# Editing a minibinder against an archaeal cobalamin adenosyltransferase-like protein

The target was an archaeal protein containing a cobalamin adenosyltransferase-like domain, and the sequence used may represent just one domain of it. The site combined a helical face, rich in charged side chains, with a neighbouring loop bearing hydrophobic residues.

Target sequence: MVYTGRGDRGRTDLSSGERVSKSSERIEAYGTVDELNSLLGVCRSFTEDKDKEIEEIQNELHILQAELANREPETKVTEENTERLEGLCDKYQEECPPLTSFILAGGTESAAQLHNARSVARRAERRIVRLDQDEELREEVLAYINRLSDLFFLMARHENYLNDVEEKNPRY

Starting 66-residue minibinder: GVRELIEEVAANRPPEWEAVELLYNAFKARGVPPEELEPLKAQQRKIPSVQRIVELGRELLAEVEQ

Structure prediction before any mutation:
Amino acid sequence: MVYTGRGDRGRTDLSSGERVSKSSERIEAYGTVDELNSLLGVCRSFTEDKDKEIEEIQNELHILQAELANREPETKVTEENTERLEGLCDKYQEECPPLTSFILAGGTESAAQLHNARSVARRAERRIVRLDQDEELREEVLAYINRLSDLFFLMARHENYLNDVEEKNPRY
Amino acid sequence: GVRELIEEVAANRPPEWEAVELLYNAFKARGVPPEELEPLKAQQRKIPSVQRIVELGRELLAEVEQ
């Protein structure tokens, strides 16, 4: 991206350096959410069972991306969006065998990709938390991204369960 | 045992929902009543930290071992 309106920000070179770094944090935050959204498209190609739920999450991520990129977006993620994720977490946890030890990420292709999405969601969360330190983001933003990685973990477990794939424990 | 799992959670810092599930199931397997596990379970409805979850686990283990 090129700074075509550099002078209209009213910044000096030192201020530009600091503001570019802060702009980089904002760009990294919504860029990582965009990366997650693209990865969810991959996840959908490997699952029939969860395709519509993941599509709905992709639409919610579009809303989150817009909010992270704009000051006053018309649409924002809501507490109800996070409550829906929590409901899905409860559902999948209840359907899966009890988790009693750590597991290695993997299994079916869909489970492996959902574990990948979990990791990218956690990186998105770190970027958003860093941005929040300077921008005071809404609590609904932080709650949503925090819960999302939980859901991807449980979806991955559930994909393996549906396909009778054994989840392996790490060796120490 | 439960003590080892608590320290493994502290070291690995898994997602908070997973951390709660691991400890909840471990204490449940030891016969701890669900009502005593509620503070731990409640962390799944917050933006929790692994450190807080570990803290709760250690406190509960100390009570169970009395």

At the outset, the binder's second helix placed Trp17 against the target's helices, while Glu18, Glu21, Leu22 and Asn25 lay along the target loop from Leu99 to Phe102. The first helix also touched target Phe102, and binder residues 44 to 47 met the helical face around Glu86, Asn146 and Arg147.

All structures here were predicted, and every outcome was computed at the interface rather than measured. Each round was compared with the baseline, the best design up to that point. Edits always refer to the binder.

## Round 1: p.Ile47Pro

With p.Ile47Pro, in the loop after the third helix, the modelled interface was essentially unchanged, and the baseline stayed. Isoleucine had rested against target Leu142, Ala143 and Asn146, whereas proline made no lasting contact. That packing apparently contributed little.

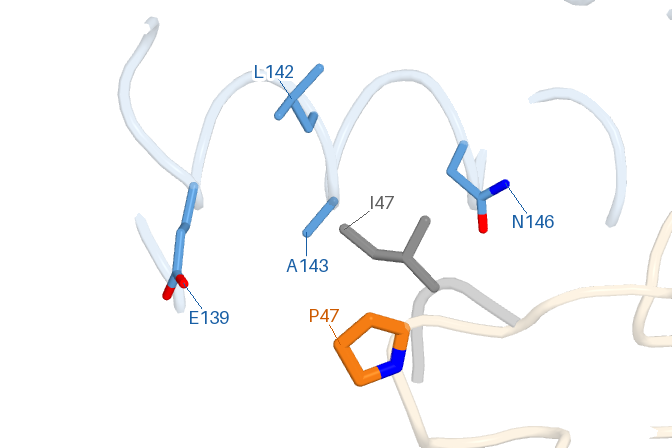
The p.Ile47Pro edit, with the old side chain in gray, the new one in orange, and target Glu139, Leu142, Ala143 and Asn146 in blue. Throughout, dashed lines are the polar contacts of just the one model drawn; the text follows the consensus of the predictions, so the two can differ.

## Round 2: p.Leu22Met

The second-helix edit p.Leu22Met made no appreciable difference and was not kept. Methionine covered the same target stretch as leucine, Leu99 to Phe102, suggesting that either hydrophobic side chain suited this loop.

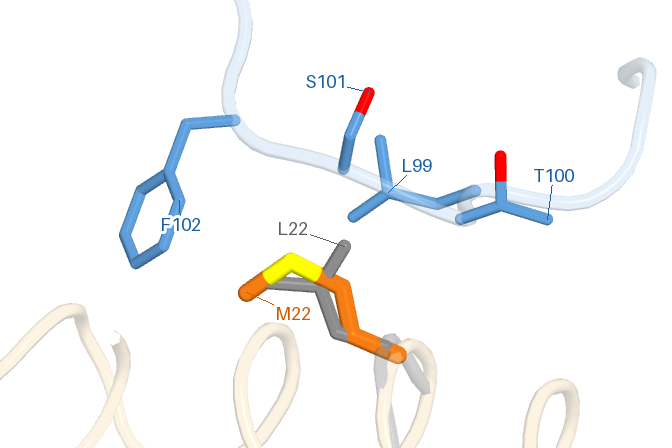
The p.Leu22Met edit beside target Leu99, Thr100, Ser101 and Phe102.

## Round 3: p.Glu16Asp and p.Glu18Arg

When p.Glu16Asp and p.Glu18Arg entered the second helix together, the modelled interface deteriorated sharply. Glu16 had sat near the like-charged target Asp150, and Glu18 against target Leu99 and Phe153. With one acid shortened and the other reversed in charge, the binder could not be placed reliably, and neither edit could be singled out.

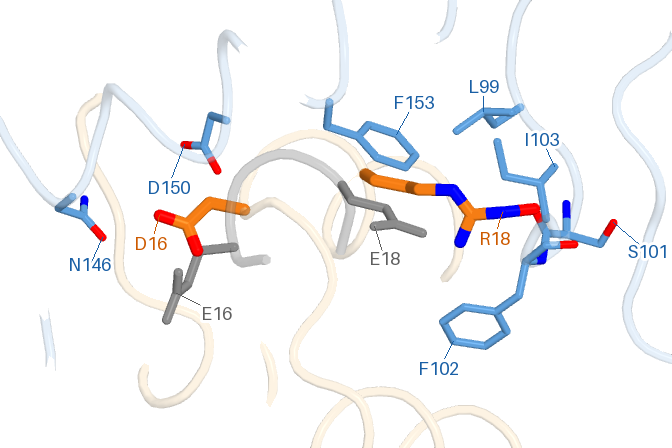
The p.Glu16Asp and p.Glu18Arg edits among target residues including Leu99, Phe102, Asp150 and Phe153.

## Round 4: p.Ile47Asn

The modelled interface improved with p.Ile47Asn, which joined the baseline. Asparagine exchanged isoleucine's packing for a hydrogen bond to target Asn146. Since losing that packing had been neutral with proline, the gain probably came from giving the target's amide a polar partner.

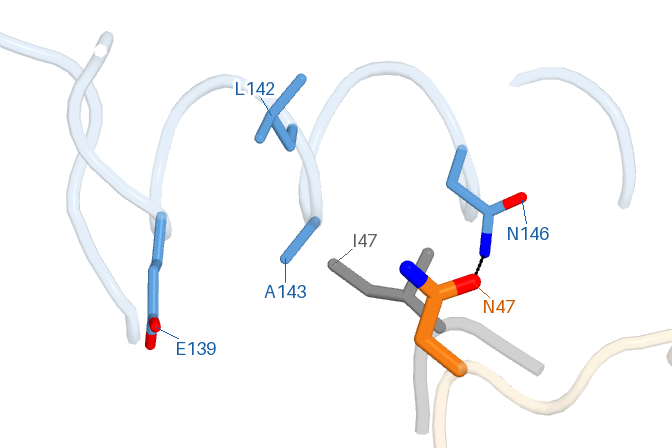
The p.Ile47Asn edit near target Glu139, Leu142, Ala143 and Asn146.

## Round 5: p.Arg45Met

The third-helix edit p.Arg45Met caused a large deterioration. Arginine had lain against target Glu86 and formed salt bridges with it and Asp90. Methionine offered a long side chain without the charge, and the prediction no longer settled on a binding position, which pointed to the charge pairing as an anchor.

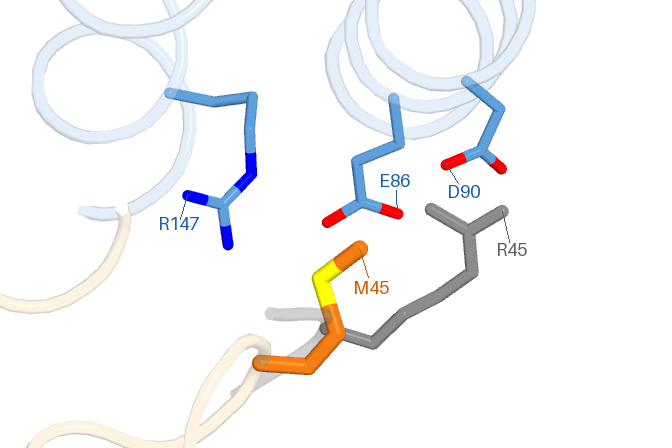
The p.Arg45Met edit with target Glu86, Asp90 and Arg147.

## Round 6: p.Glu8Met and p.Arg45Gly

Combining p.Glu8Met in the first helix with p.Arg45Gly made the modelled interface much worse. Glu8 had touched target Phe102, and glycine could not supply Arg45's salt bridges. The binder's placement again became uncertain. Losing arginine may have been enough, but the effect of Met8 was not isolated.

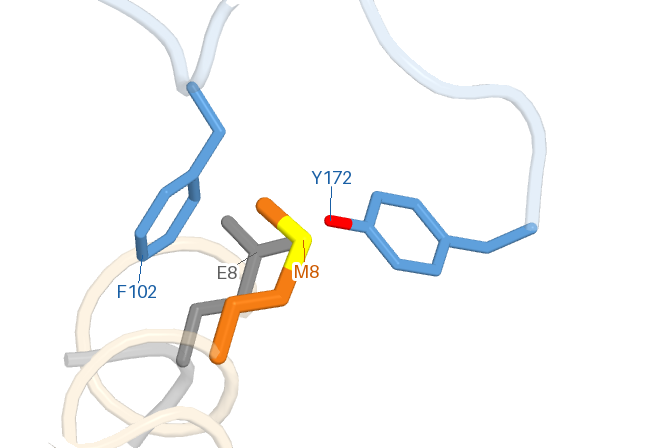
The p.Glu8Met edit with target Phe102 and Tyr172.

## Round 7: p.Pro15Val

After p.Pro15Val, in the loop before the second helix, the modelled interface improved greatly, and the edit was carried forward. Proline had touched target Arg118 and Arg122. Valine kept those contacts and also reached Ser149, Asp150 and Phe153.

The backbones of binder Glu16 and Trp17 gained hydrogen bonds to target Asp150, although Glu16's charge came close to that acid and binder Glu18 lost a salt bridge to target Arg118. The branched side chain probably filled the space better, and removing proline's ring may have let the adjoining backbone settle.

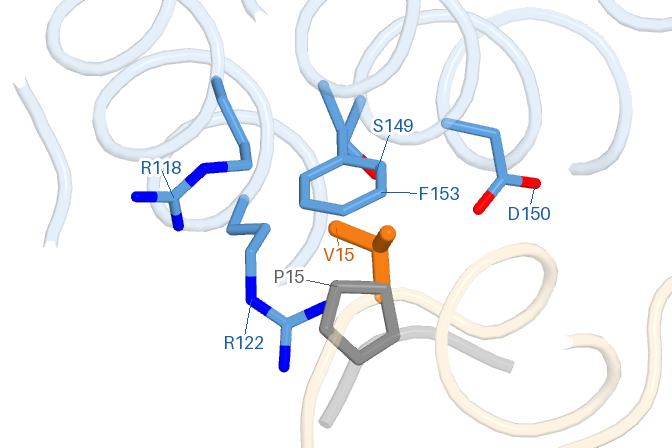
The p.Pro15Val edit among target Arg118, Arg122, Ser149, Asp150 and Phe153.

## Round 8: p.Glu16Lys and p.Gln51Glu

Together, p.Glu16Lys and p.Gln51Glu improved the modelled interface, and both entered the baseline. Lys16 kept the backbone hydrogen bond to target Asp150, removed the like-charge pairing there, and added a salt bridge to Glu125 and a hydrogen bond to Asn146. Binder Glu21, meanwhile, lost its salt bridge to target Arg157.

Position 51, in the fourth helix, had no persistent target contact before or after. Lysine was thus the likelier contributor, though it was never tested alone.

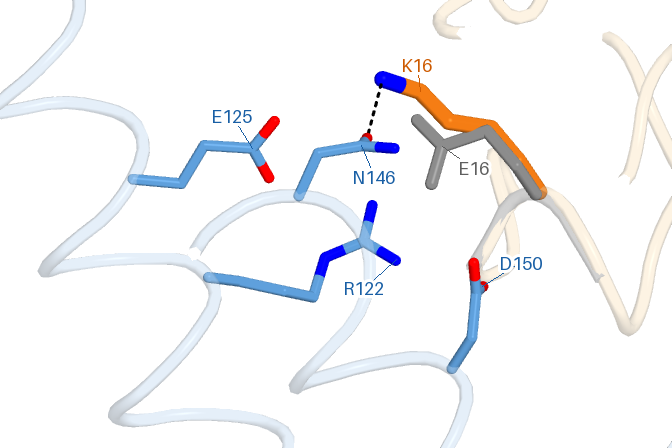
The p.Glu16Lys edit with target Arg122, Glu125, Asn146 and Asp150.

## Round 9: p.Asn47Ile

Restoring isoleucine through p.Asn47Ile made the modelled interface deteriorate. Contact with target Leu142 and Ala143 returned, but target Asn146 lost its hydrogen bonds to binder residues 47 and 16. This supported the preference for a polar partner inferred in round 4.

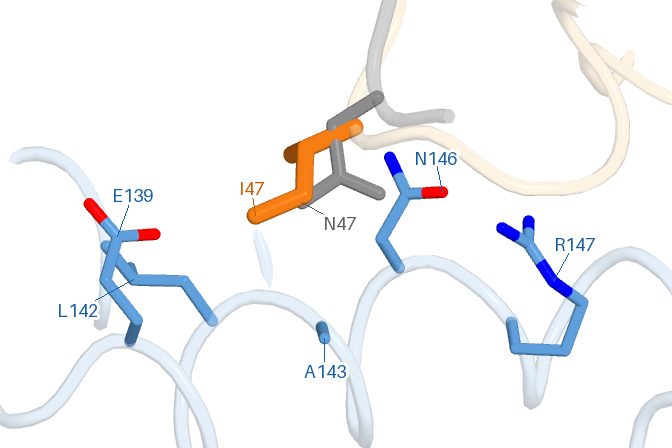
The p.Asn47Ile edit near target Glu139, Leu142, Ala143, Asn146 and Arg147.

## Round 10: p.Glu8Asp

The modelled interface deteriorated severely with p.Glu8Asp. Glutamate had leaned on target Phe102, while the aspartate variant had no dependable placement. Aspartate is shorter and less favourable in helices, but the original contact hardly explained so large an effect.

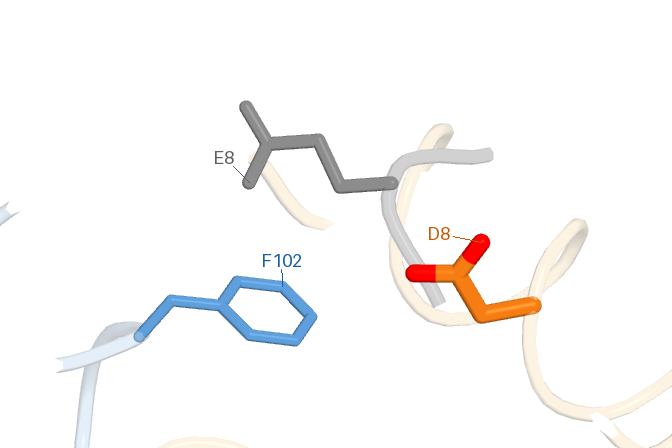
The p.Glu8Asp variant laid onto the earlier design's pose, beside target Phe102.

## Round 11: p.Lys16Glu and p.Ser49Pro

Pairing p.Lys16Glu with the loop edit p.Ser49Pro worsened the modelled interface. Glu16 kept the hydrogen bonds and found a salt bridge to target Arg147, but gave up the one to Glu125 and returned negative charge beside Asp150. Residue 49 made no stable target contact in either form. The result fitted a preference for lysine, although proline could have acted through the loop's shape.

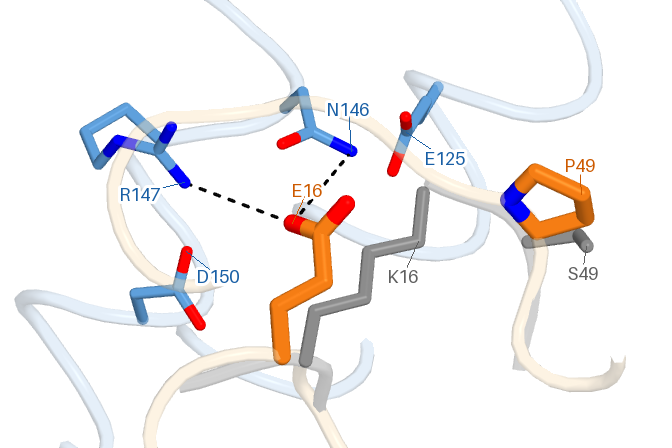
The p.Lys16Glu and p.Ser49Pro edits with target Glu125, Asn146, Arg147 and Asp150.

## Round 12: p.Pro14Phe

A large deterioration followed p.Pro14Phe, in the loop before the second helix. Proline's contact with target Phe102 gave way to a backbone hydrogen bond to Arg122. Binder Arg13 lost its own backbone bond to that arginine, and Val15 lost contact with target Arg118 and Arg122. Replacing a compact, rigid residue with a bulky one seemingly rearranged the loop.

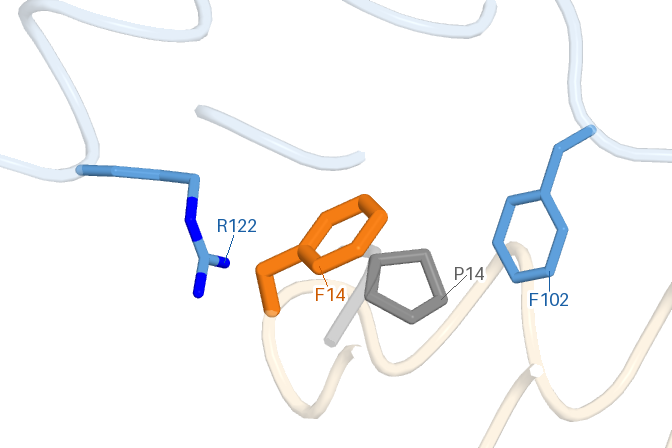
The p.Pro14Phe edit with target Phe102 and Arg122.

## Round 13: p.Glu18Asp

With p.Glu18Asp, the modelled interface deteriorated greatly. The contacts did not explain this: aspartate still touched target Leu99 and Phe153, and binder Glu21 even regained its salt bridge to target Arg157. Aspartate's lower helix propensity was one possible cause.

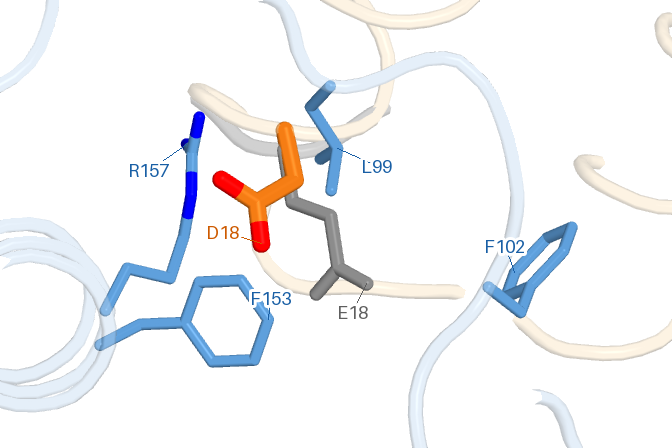
The p.Glu18Asp edit near target Leu99, Phe102, Phe153 and Arg157.

## Round 14: p.Gln44Asp and p.Lys46Glu

Introducing p.Gln44Asp and p.Lys46Glu around the end of the third helix left the modelled interface far worse. Residue 44 kept its backbone hydrogen bond to target Arg147, but residue 46 lost its own, and binder Arg45 lost its salt bridge to target Glu86. Extra negative charge may have been unwelcome near this acidic patch, though the edits were not separated.

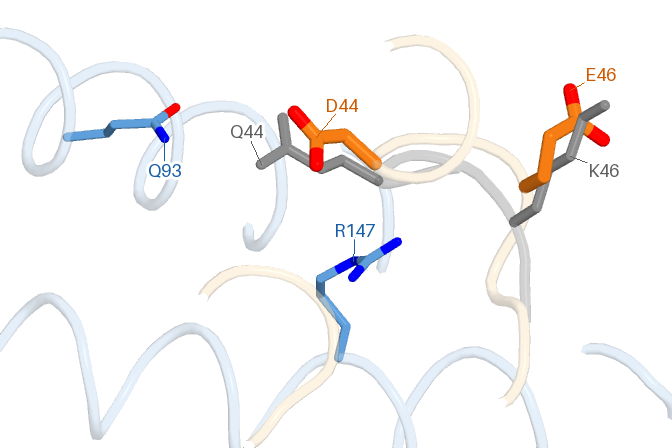
The p.Gln44Asp and p.Lys46Glu edits with target Gln93 and Arg147.

## Round 15: p.Asn47Ile and p.Ser49Pro

The modelled interface deteriorated when p.Asn47Ile accompanied p.Ser49Pro. Ile47 touched target Ala143 and Asn146 without asparagine's hydrogen bond, and Pro49 found no regular partner. Isoleucine alone had already been unfavourable, so this said little about proline.

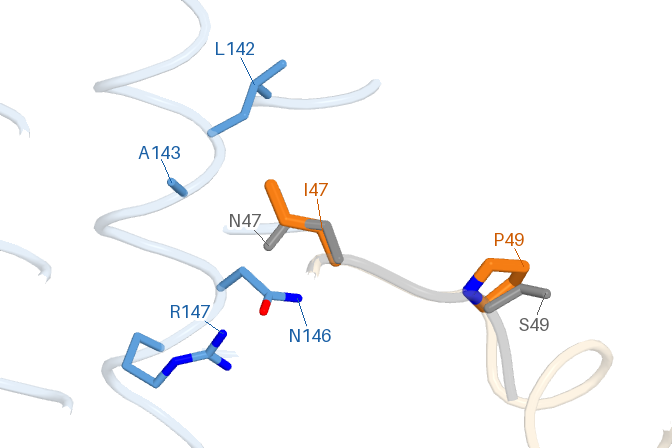
The p.Asn47Ile and p.Ser49Pro edits near target Leu142, Ala143, Asn146 and Arg147.

## Round 16: p.Asn25Trp

In the second helix, p.Asn25Trp brought a steep deterioration. Asparagine had hydrogen-bonded to the backbone of target Leu99, whereas tryptophan lay against Pro98. Binder Lys16 also lost its bond to target Asn146, and binder Trp17 shifted its contacts. The large ring probably disturbed the binder's seating as well as removing a polar link.

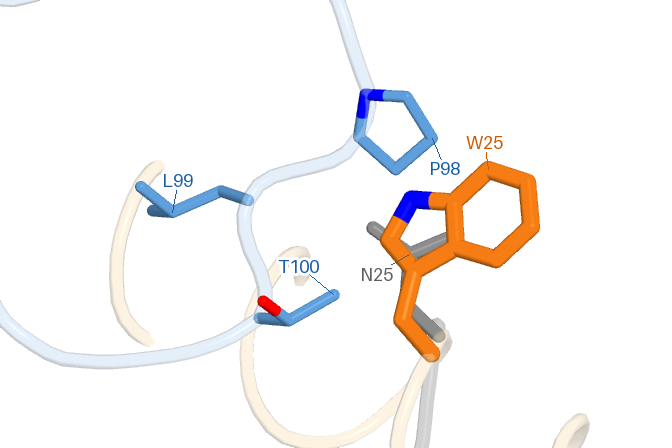
The p.Asn25Trp edit beside target Pro98, Leu99 and Thr100.

## Round 17: p.Glu21Ile

One helical turn away, p.Glu21Ile made the modelled interface deteriorate. Isoleucine still touched target Gln93 and Leu99 but could not reproduce glutamate's hydrogen bond to the Leu99 backbone. As at position 25, hydrophobic contact seemed a poor substitute for that bond.

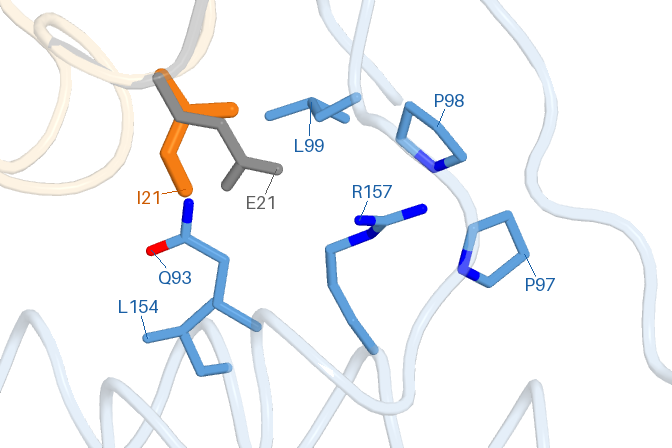
The p.Glu21Ile edit among target residues including Gln93, Leu99 and Arg157.

## Round 18: p.Arg45Asn

The modelled interface deteriorated sharply after p.Arg45Asn. Short, neutral asparagine only grazed target Glu86 and Arg147, and the salt bridges to Glu86 and Asp90 were gone. Alongside the methionine and glycine variants, this suggested a need for positive charge on a long side chain.

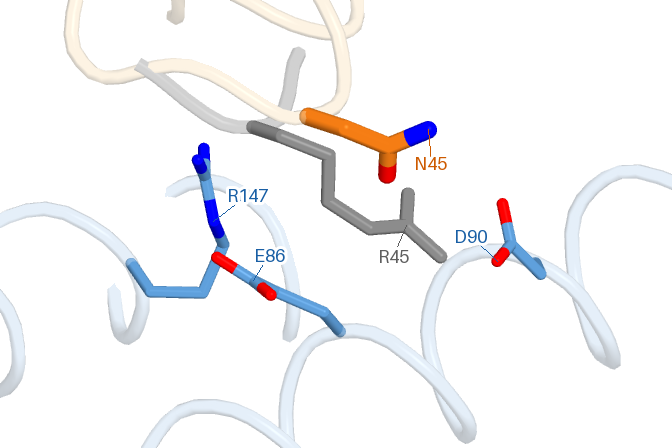
The p.Arg45Asn edit with target Glu86, Asp90 and Arg147.

## Round 19: p.Val15Lys

With p.Val15Lys, the modelled interface became much worse. Lysine formed a salt bridge to target Glu125 and hydrogen bonds to Asn146, but gave up valine's contacts with Arg118, Ser149 and Phe153. Binder Lys16 lost its links to target Glu125 and Asp150. The new lysine apparently competed with its neighbour while vacating the space valine had filled.

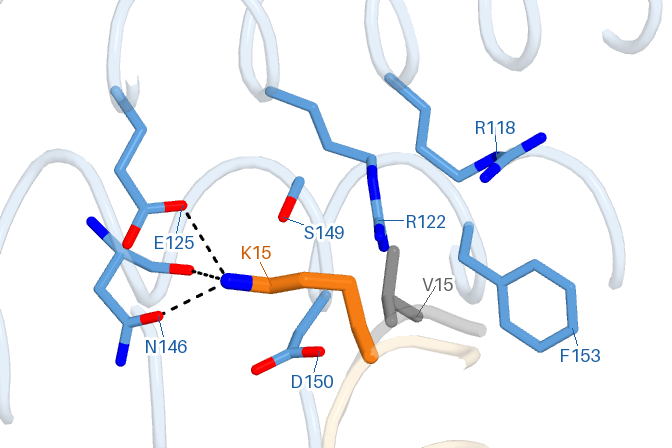
The p.Val15Lys edit among target residues including Arg118, Arg122, Glu125, Asn146 and Asp150.

## The design with p.Pro15Val, p.Glu16Lys, p.Ile47Asn and p.Gln51Glu

The best design was the baseline established in round 8, carrying these four edits. Its interface was confidently predicted and greatly improved over the start.

Final sequence: GVRELIEEVAANRPVKWEAVELLYNAFKARGVPPEELEPLKAQQRKNPSVERIVELGRELLAEVEQ

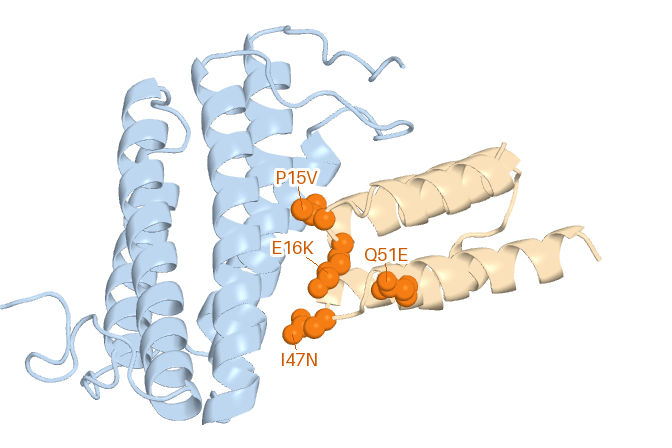
The whole final complex, with the target in pale blue, the binder in pale orange and the side chains that differ from the start as orange spheres.

## What this target wants from a binder

On the helical face, the predictions favoured a compact hydrophobic valine at binder position 15, arginine at 45 to reach target Glu86 and Asp90, and asparagine at 47 to hydrogen-bond with target Asn146. They probably also favoured lysine at 16, near target Glu125 and Asp150, although that position changed only in paired edits. Binder Trp17 made broad contact in the final model but was never varied.

Along the target loop, the predictions favoured binder Glu21 and Asn25 as partners for the target's Leu99 backbone, with either leucine or methionine at 22. Binder Pro14 and the glutamates at 8 and 18 were best retained, though the reasons for the glutamates remained unclear.

The changes to avoid, as modelled, were removing Arg45, shortening Glu8 or Glu18 to aspartate, placing bulky aromatics at 14 or 25, putting lysine at 15, making 44 and 46 acidic together, and trading the hydrogen bonds at 21 or 47 for hydrophobic packing.